A nanobody against a DUF4325 domain: questions and worked answers

The most distinctive feature of this site is a lysine. It stands on a target helix among alanines, leucines and an isoleucine, so a binder has to satisfy a positive charge and a greasy surface at once. The target is a bacterial DUF4325 domain-containing protein, and the binder is a nanobody (VHH).

Target sequence: MIIQLNKFGTTLTSRQDGKEACNAYSSTLGSVADNEEIKIDFDGVVTFTPSWADEFITPILKIYGNRVKLMSTNNPSVNATLKLLAKIG
Starting binder sequence: QVQLQESGGGSVQAGGSLTLSCAASGYTFSDNIYGWFRQAPGKENEGVAAILVGQGWTTYADSVKGRFTISRDNAKDTVYLRMNSLKPEDTAIYYCASLGDDYFDDDDDDYWGQGTQVTVSS

Folding the sequences together gives this model.
Amino acid sequence: MIIQLNKFGTTLTSRQDGKEACNAYSSTLGSVADNEEIKIDFDGVVTFTPSWADEFITPILKIYGNRVKLMSTNNPSVNATLKLLAKIG
Amino acid sequence: QVQLQESGGGSVQAGGSLTLSCAASGYTFSDNIYGWFRQAPGKENEGVAAILVGQGWTTYADSVKGRFTISRDNAKDTVYLRMNSLKPEDTAIYYCASLGDDYFDDDDDDYWGQGTQVTVSS
């Protein structure tokens, strides 16, 4: 399964929007097979903040663990946000 | 070459408050990530809070959410950790760190202060 974050927009900043995106995607996540990887695709995302990410990425990581793969990007806000969450989370 | 100096540690009763300061010198304060980490006796180092100082974006460990606030003063090149409602389990050496901002690059350079002791008695 690939989750393309740009389908939620290019500016992913508010905690409420991240929570709504996670809720909207929950039924799709429920259909993932037991051994299926979940890939997070940051392509097309311009701004990505810890508030949005904490409401979307963090719950998915808690449920699916090492089945979640964060796809590489050069985007500075994605790198900074993921670094903040990884060091503190 | 970032140099970090922590201050503000000390002893306090449970329920009390302390504010830690981390003065950064060198040429890296601007658009960098600063974090507070702590190590209690016999425990592994754990991340407490972090801030991206340019944008002011923050994140907190679950154990300190609602009690601790990380902030910055860009005019003083200083990061703060305000600790309220302190508990005995918050007792640790607290370290300030300057963190690299490249998540996908394993060669990030992290720089650490010498630490400041916080002791919370019941």

Residues are numbered sequentially along each chain as shown. Everything below is computed: the structures are predicted, and each outcome is judged from the predicted interface, not measured.

The lysine is the target's K83. In the starting model, the binder's I33 (CDR1) lies against it, the backbone of G100 (CDR3) hydrogen-bonds to it, and D108 (CDR3) forms a salt bridge with it. Nearby, D110 pairs with the target's K87. Y103 and F104, also in CDR3, cover a nonpolar patch around the target's L70 and L82, while W57 in CDR2 reaches the target's T49, P50 and S77. Each variant below is compared with the parent, the best design so far.

Q: W57 (CDR2) lies against the target's T49, P50 and S77, and D108 (CDR3) forms a salt bridge with K83. True or false: with W57S + D108Y, the binder is predicted to bind less well than the parent.

A: True; weaker binding is predicted, and the parent stays. S57 keeps only P50, and Y108 has no steady target contact. Serine is much smaller than tryptophan and tyrosine lacks aspartate's charge, so either loss may contribute; the pair doesn't separate them.

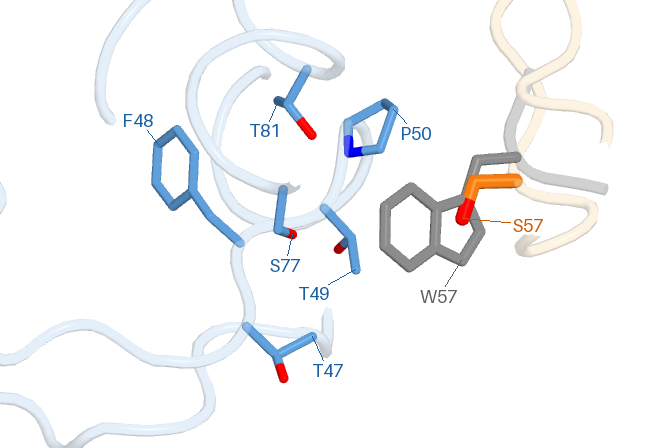
Close-up of W57S, with the old side chain gray, the new one orange, and the target's T47, F48, T49, P50, S77 and T81 blue. Here and below, any dashes link polar atoms that lie close in one sampled model; the discussion ignores those that don't recur across predictions.

Q: W57 is in place again. Y103 (CDR3) touches the target's L70, N79, L82, K83 and A86, and its backbone hydrogen-bonds to N79. Would W57Y + Y103V help or hurt the predicted interaction?

A: Hurt, and by a large margin; neither mutation is kept. The model gives no reliable placement for the variant, so there are no new contacts to read. Valine lacks tyrosine's aromatic ring and may cover this patch poorly, but the share owed to W57Y is unknown.

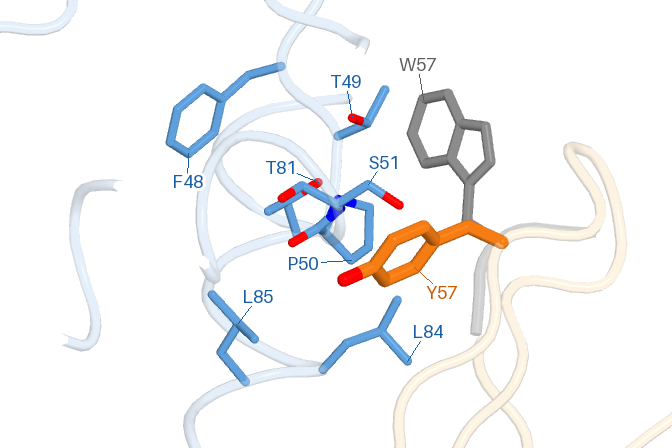
Close-up of W57Y, the variant laid onto the parent's pose, with the target's F48, T49, P50, S51, T81, L84 and L85.

Q: I33 (CDR1) sits against the target's A80, K83 and L84, and D110 (CDR3) forms a salt bridge with K87. Does I33L + D110S sacrifice predicted binding strength?

A: Yes, some strength is predicted to be lost, and the parent stays. L33 keeps K83 and L84 but drops A80, while S110 holds nothing steadily. Serine carries no charge to pair with K87, which plausibly costs something, though I33L may share the blame.

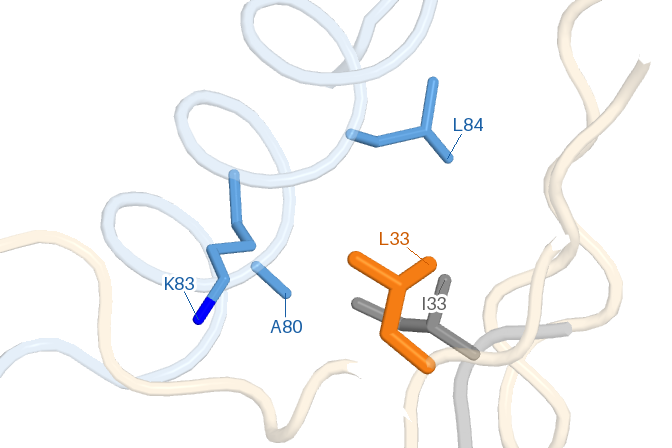
Close-up of I33L, with the target's A80, K83 and L84.

Q: F104 (CDR3) covers the target's L70, M71, S72, T73 and L82, and its backbone hydrogen-bonds to N79. Is F104L a neutral change as far as predicted binding goes?

A: No, it's predicted to be strongly detrimental, and F104 stays. The variant has no dependable pose, so its contacts can't be compared. Leucine is nonpolar too, which suggests that greasiness alone doesn't replace the aromatic ring.

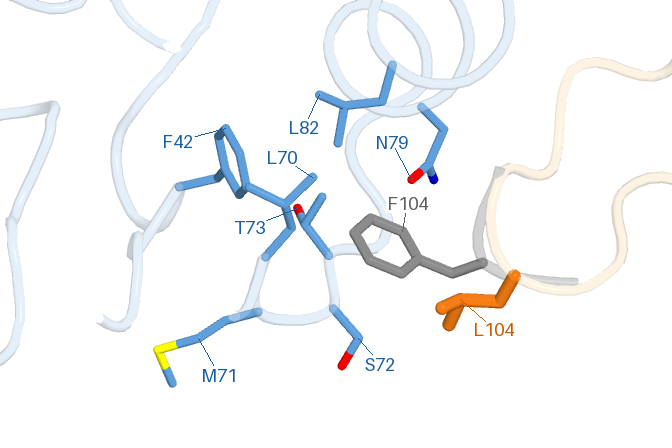
Close-up of F104L, with the target's F42, L70, M71, S72, T73, N79 and L82.

Q: The same F104, with the same contacts, can be changed to something small and polar. Does F104S compromise the predicted recognition of the target?

A: Yes, recognition is predicted to suffer badly, and the mutation is dropped. Again the model settles on no trustworthy pose. Serine is both small and polar, a likely mismatch for a patch that includes L70, M71 and L82.

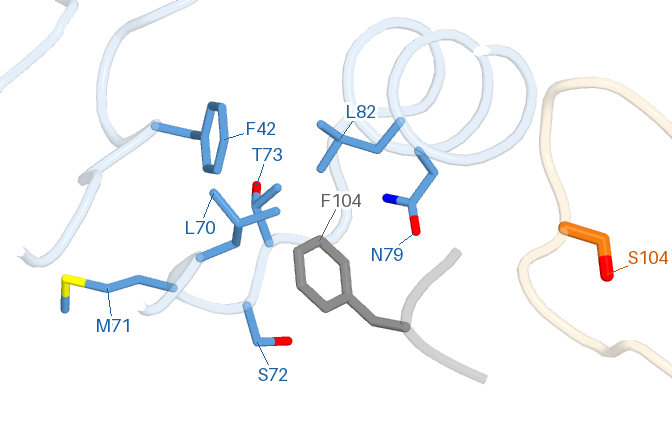
Close-up of F104S, the variant laid onto the parent's pose, with the target's F42, L70, M71, S72, T73, N79 and L82.

Q: L52 (CDR2) touches the target's A80, and L99 (CDR3) lies along K87. What would you expect if L52I + L99F were applied to the binder and then tested against the target?

A: Expect stronger binding, by the prediction; both mutations carry forward into a new parent. I52 touches L84 as well as A80, and F99 stays on K87. Elsewhere, F37 gains I88, A50 gains L84 and T59 gains L85. The broader nonpolar contact probably helps, but the two mutations can't be credited separately.

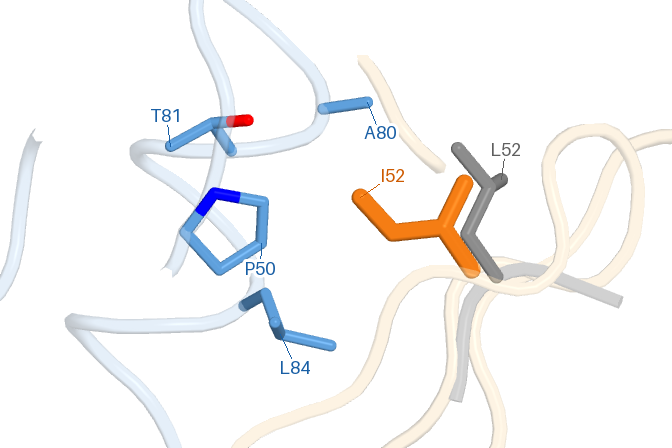
Close-up of L52I, with the target's P50, A80, T81 and L84.

Q: N32 (CDR1) has no steady contact with the target. True or false: with N32G, the binder is predicted to bind less well than the parent.

A: False; it's predicted to bind better, and G32 joins the parent. G32 doesn't touch the target either, and no other contact is seen to change. The contacts therefore don't explain the gain.

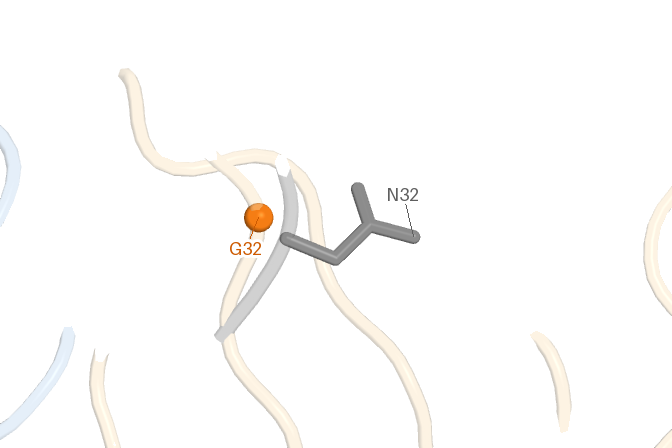
Close-up of N32G, where no target residue is close enough to be drawn.

Q: T58 (CDR2) only grazes the target's P50 and L84, and the backbone of G100 (CDR3) hydrogen-bonds to K83. Would T58M + G100E help or hurt the predicted interaction?

A: Hurt, plainly; neither mutation is kept. M58 grazes the same two residues, and E100 retains the backbone bond. D102 gains a salt bridge with K83, but I33 loses L84 and D101 loses its backbone-to-backbone bond with A80. Those losses may outweigh the added charge pair.

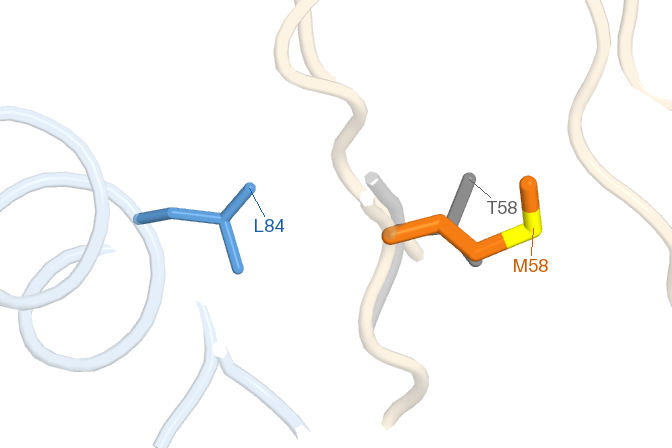
Close-up of T58M, with the target's L84.

Q: G100 is the residue whose backbone bonds to the target's K83. Does G100I, on its own, sacrifice predicted binding strength?

A: Yes, a great deal, according to the prediction, and G100 stays. No credible pose emerges for the variant. Isoleucine puts a bulky side chain where glycine has none, so lack of room is a reasonable guess.

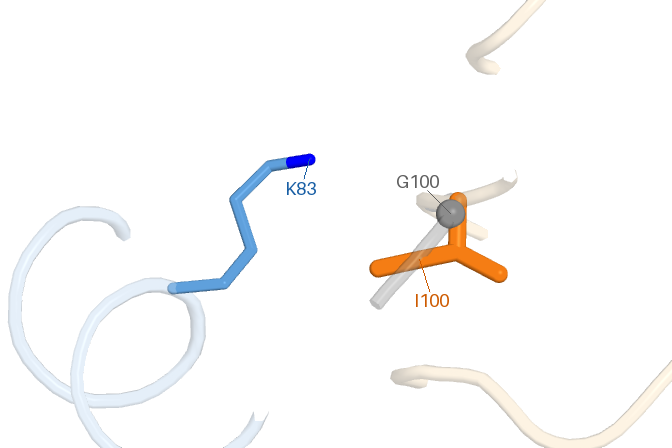
Close-up of G100I, the variant laid onto the parent's pose, with the target's K83.

Q: Y103 touches the target's L70, N79, L82 and K83, and its backbone bonds to N79. Is Y103H a neutral change as far as predicted binding goes?

A: No, it's predicted to be severely detrimental, and Y103 stays. The variant can't be placed with confidence. Histidine is aromatic but smaller and more polar than tyrosine, so it may cover L70 and L82 less well. Here Y103 is the only residue changed, so the loss belongs to this position.

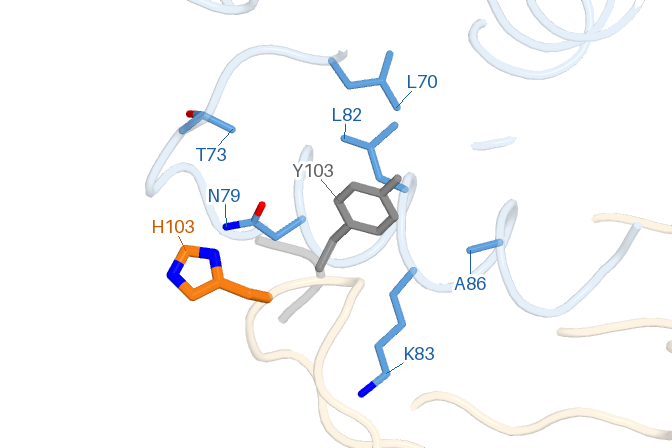
Close-up of Y103H, with the target's L70, T73, N79, L82, K83 and A86.

Q: A50 (CDR2) is a small residue against the target's L84 and I88. Does A50F compromise the predicted recognition of the target?

A: Yes, recognition is predicted to be weaker, and A50 stays. The binder adopts a different pose, in which F50 touches P76, S77 and A80 instead. Phenylalanine is far larger than alanine and probably doesn't fit the original arrangement.

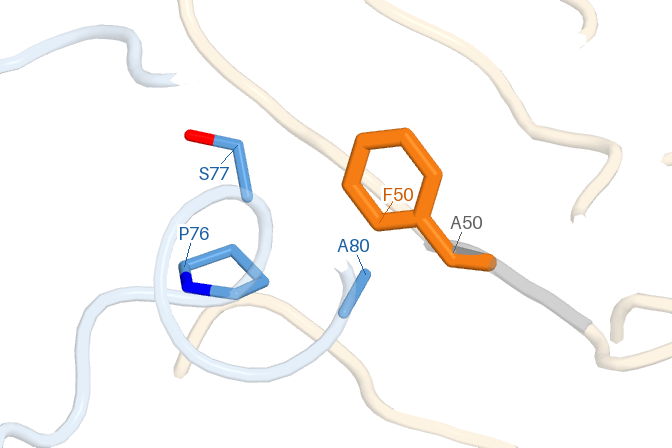
Close-up of A50F, the old binder laid onto the new pose, with the target's P76, S77 and A80.

Q: A50 still faces the target's L84 and I88, and its neighbor I51 just grazes L84. What would you expect if A50I + I51F were applied to the binder and then tested against the target?

A: Expect much weaker binding, by the prediction; both mutations are set aside. The model offers no firm pose. Both new side chains are larger than the old ones, so crowding is possible, but which one matters more can't be told.

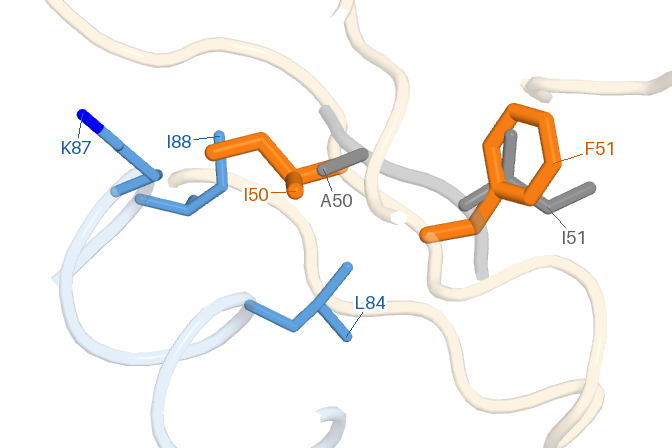
Close-up of A50I + I51F, the variant laid onto the parent's pose, with the target's L84, K87 and I88.

Q: I52 (CDR2), carried in the parent, lies against the target's A80 and L84. True or false: with I52R, the binder is predicted to bind less well than the parent.

A: True; it's predicted to bind far less well, and I52 stays. The pose shifts, and R52 ends up against K83 and K87. Arginine and lysine are both positively charged, so repulsion likely adds to the loss of nonpolar contact.

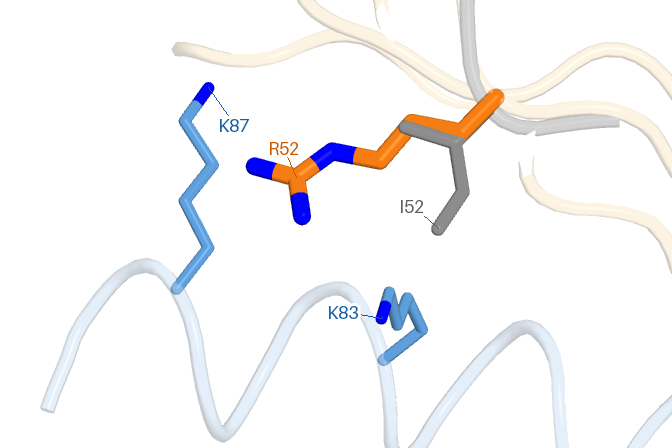
Close-up of I52R, the old binder laid onto the new pose, with the target's K83 and K87.

Q: T58 only grazes the target's P50 and L84. D101 (CDR3) lies against A80 and shares a backbone-to-backbone hydrogen bond with it. Would T58S + D101R help or hurt the predicted interaction?

A: Help; both mutations carry forward into a new parent. S58 and R101 keep the contacts of the residues they replace. The binder's D62 gains a salt bridge with the target's K62, while I33 loses L84. The new charge pair may contribute, but the contacts give neither mutation clear credit.

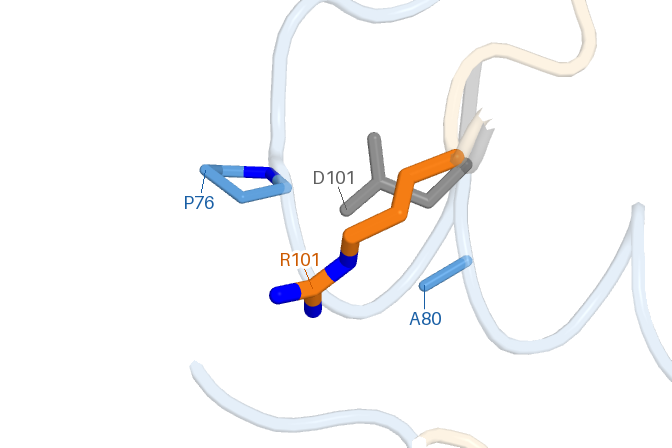
Close-up of D101R, with the target's P76 and A80.

Q: F104 still covers the target's L70, M71, S72, T73 and L82, now in a changed parent. Does F104L sacrifice predicted binding strength here?

A: Yes, heavily, by the prediction, and F104 stays. This time there is a pose to read: L104 only brushes S72. D105 gains a backbone bond to K83, but the D62–K62 bridge, the R101–A80 bond and the Y103 backbone bond to N79 all vanish. Leucine apparently can't stand in for the aromatic ring.

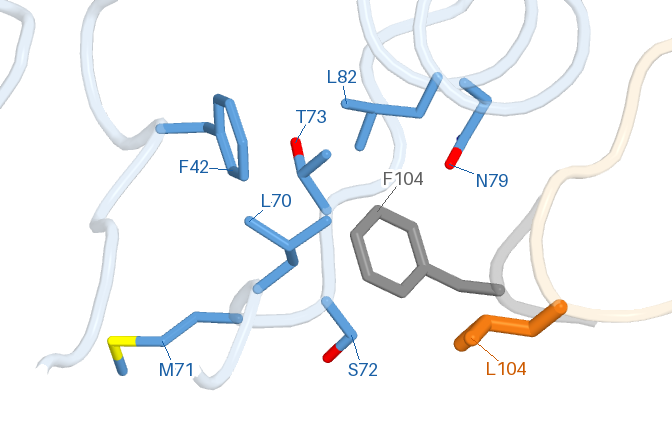
Close-up of F104L in the later parent, with the target's F42, L70, M71, S72, T73, N79 and L82.

Q: D106 (CDR3) forms a salt bridge with the target's K83 in this parent. Is D106N a neutral change as far as predicted binding goes?

A: Yes, about neutral, though the parent is kept. N106 has no steady target contact, as expected for a side chain without the charge. The D62–K62 bridge is lost too, while F104 gains N79. Other contacts may compensate.

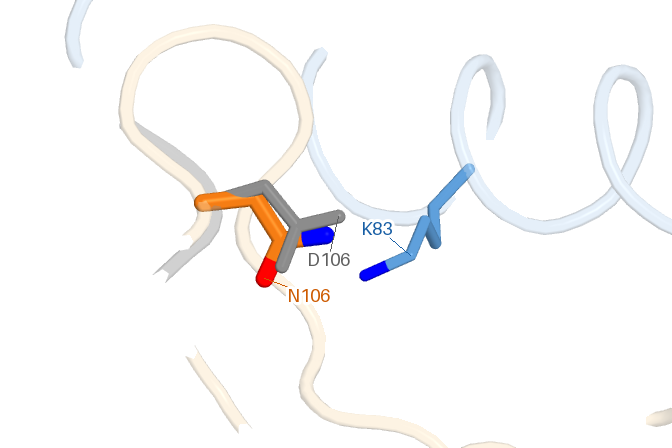
Close-up of D106N, with the target's K83.

Q: A50 faces the target's L84 and I88, and the backbone of G100 bonds to K83. Does A50Y + G100W compromise the predicted recognition of the target?

A: Yes, severely, and neither mutation is kept. No reliable pose is found. Two small residues become large aromatic ones, so crowding is the likely reason, though the pair doesn't show how the harm divides.

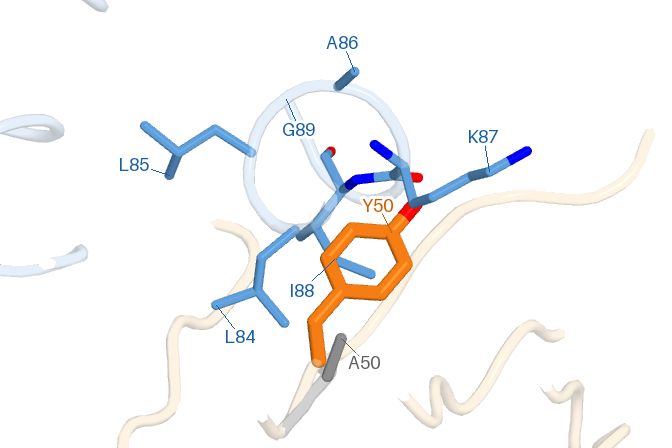
Close-up of A50Y, the variant laid onto the parent's pose, with the target's L84, L85, A86, K87, I88 and G89.

The best design is therefore the parent carrying L52I + L99F, N32G and T58S + D101R. It is predicted to bind far better than the start.

Final binder sequence: QVQLQESGGGSVQAGGSLTLSCAASGYTFSDGIYGWFRQAPGKENEGVAAIIVGQGWSTYADSVKGRFTISRDNAKDTVYLRMNSLKPEDTAIYYCASFGRDYFDDDDDDYWGQGTQVTVSS

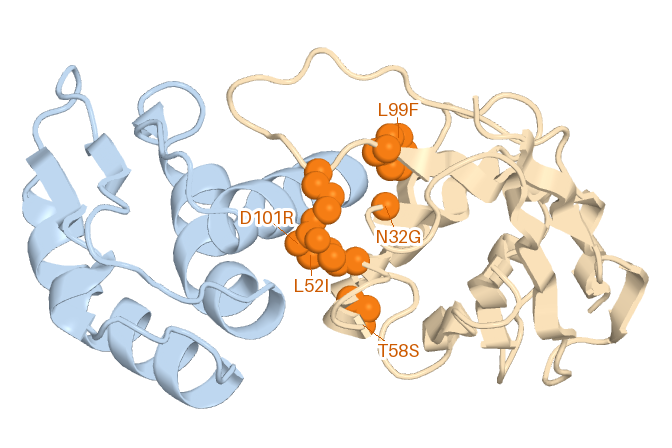
The whole final complex, target pale blue and binder pale orange, with the side chains that differ from the start as orange spheres.

What does this target want from a binder? The predictions favor aromatic side chains at Y103 and F104, over the target's L70 and L82: every replacement tried at either position fares far worse. They favor keeping G100 and A50 small where the binder meets K83, L84 and I88, since G100I and A50F each lose ground alone. At position 52 they favor a nonpolar residue against A80 and L84, and warn against a positive charge near K83 and K87.

Other lessons are less certain. W57 and D110 look worth keeping, but they changed only alongside other residues. Acids suit the target's lysines, yet D106N suggests that a single salt bridge can be dispensable. Finally, N32G is a reminder that a predicted gain can come from a residue that never touches the target.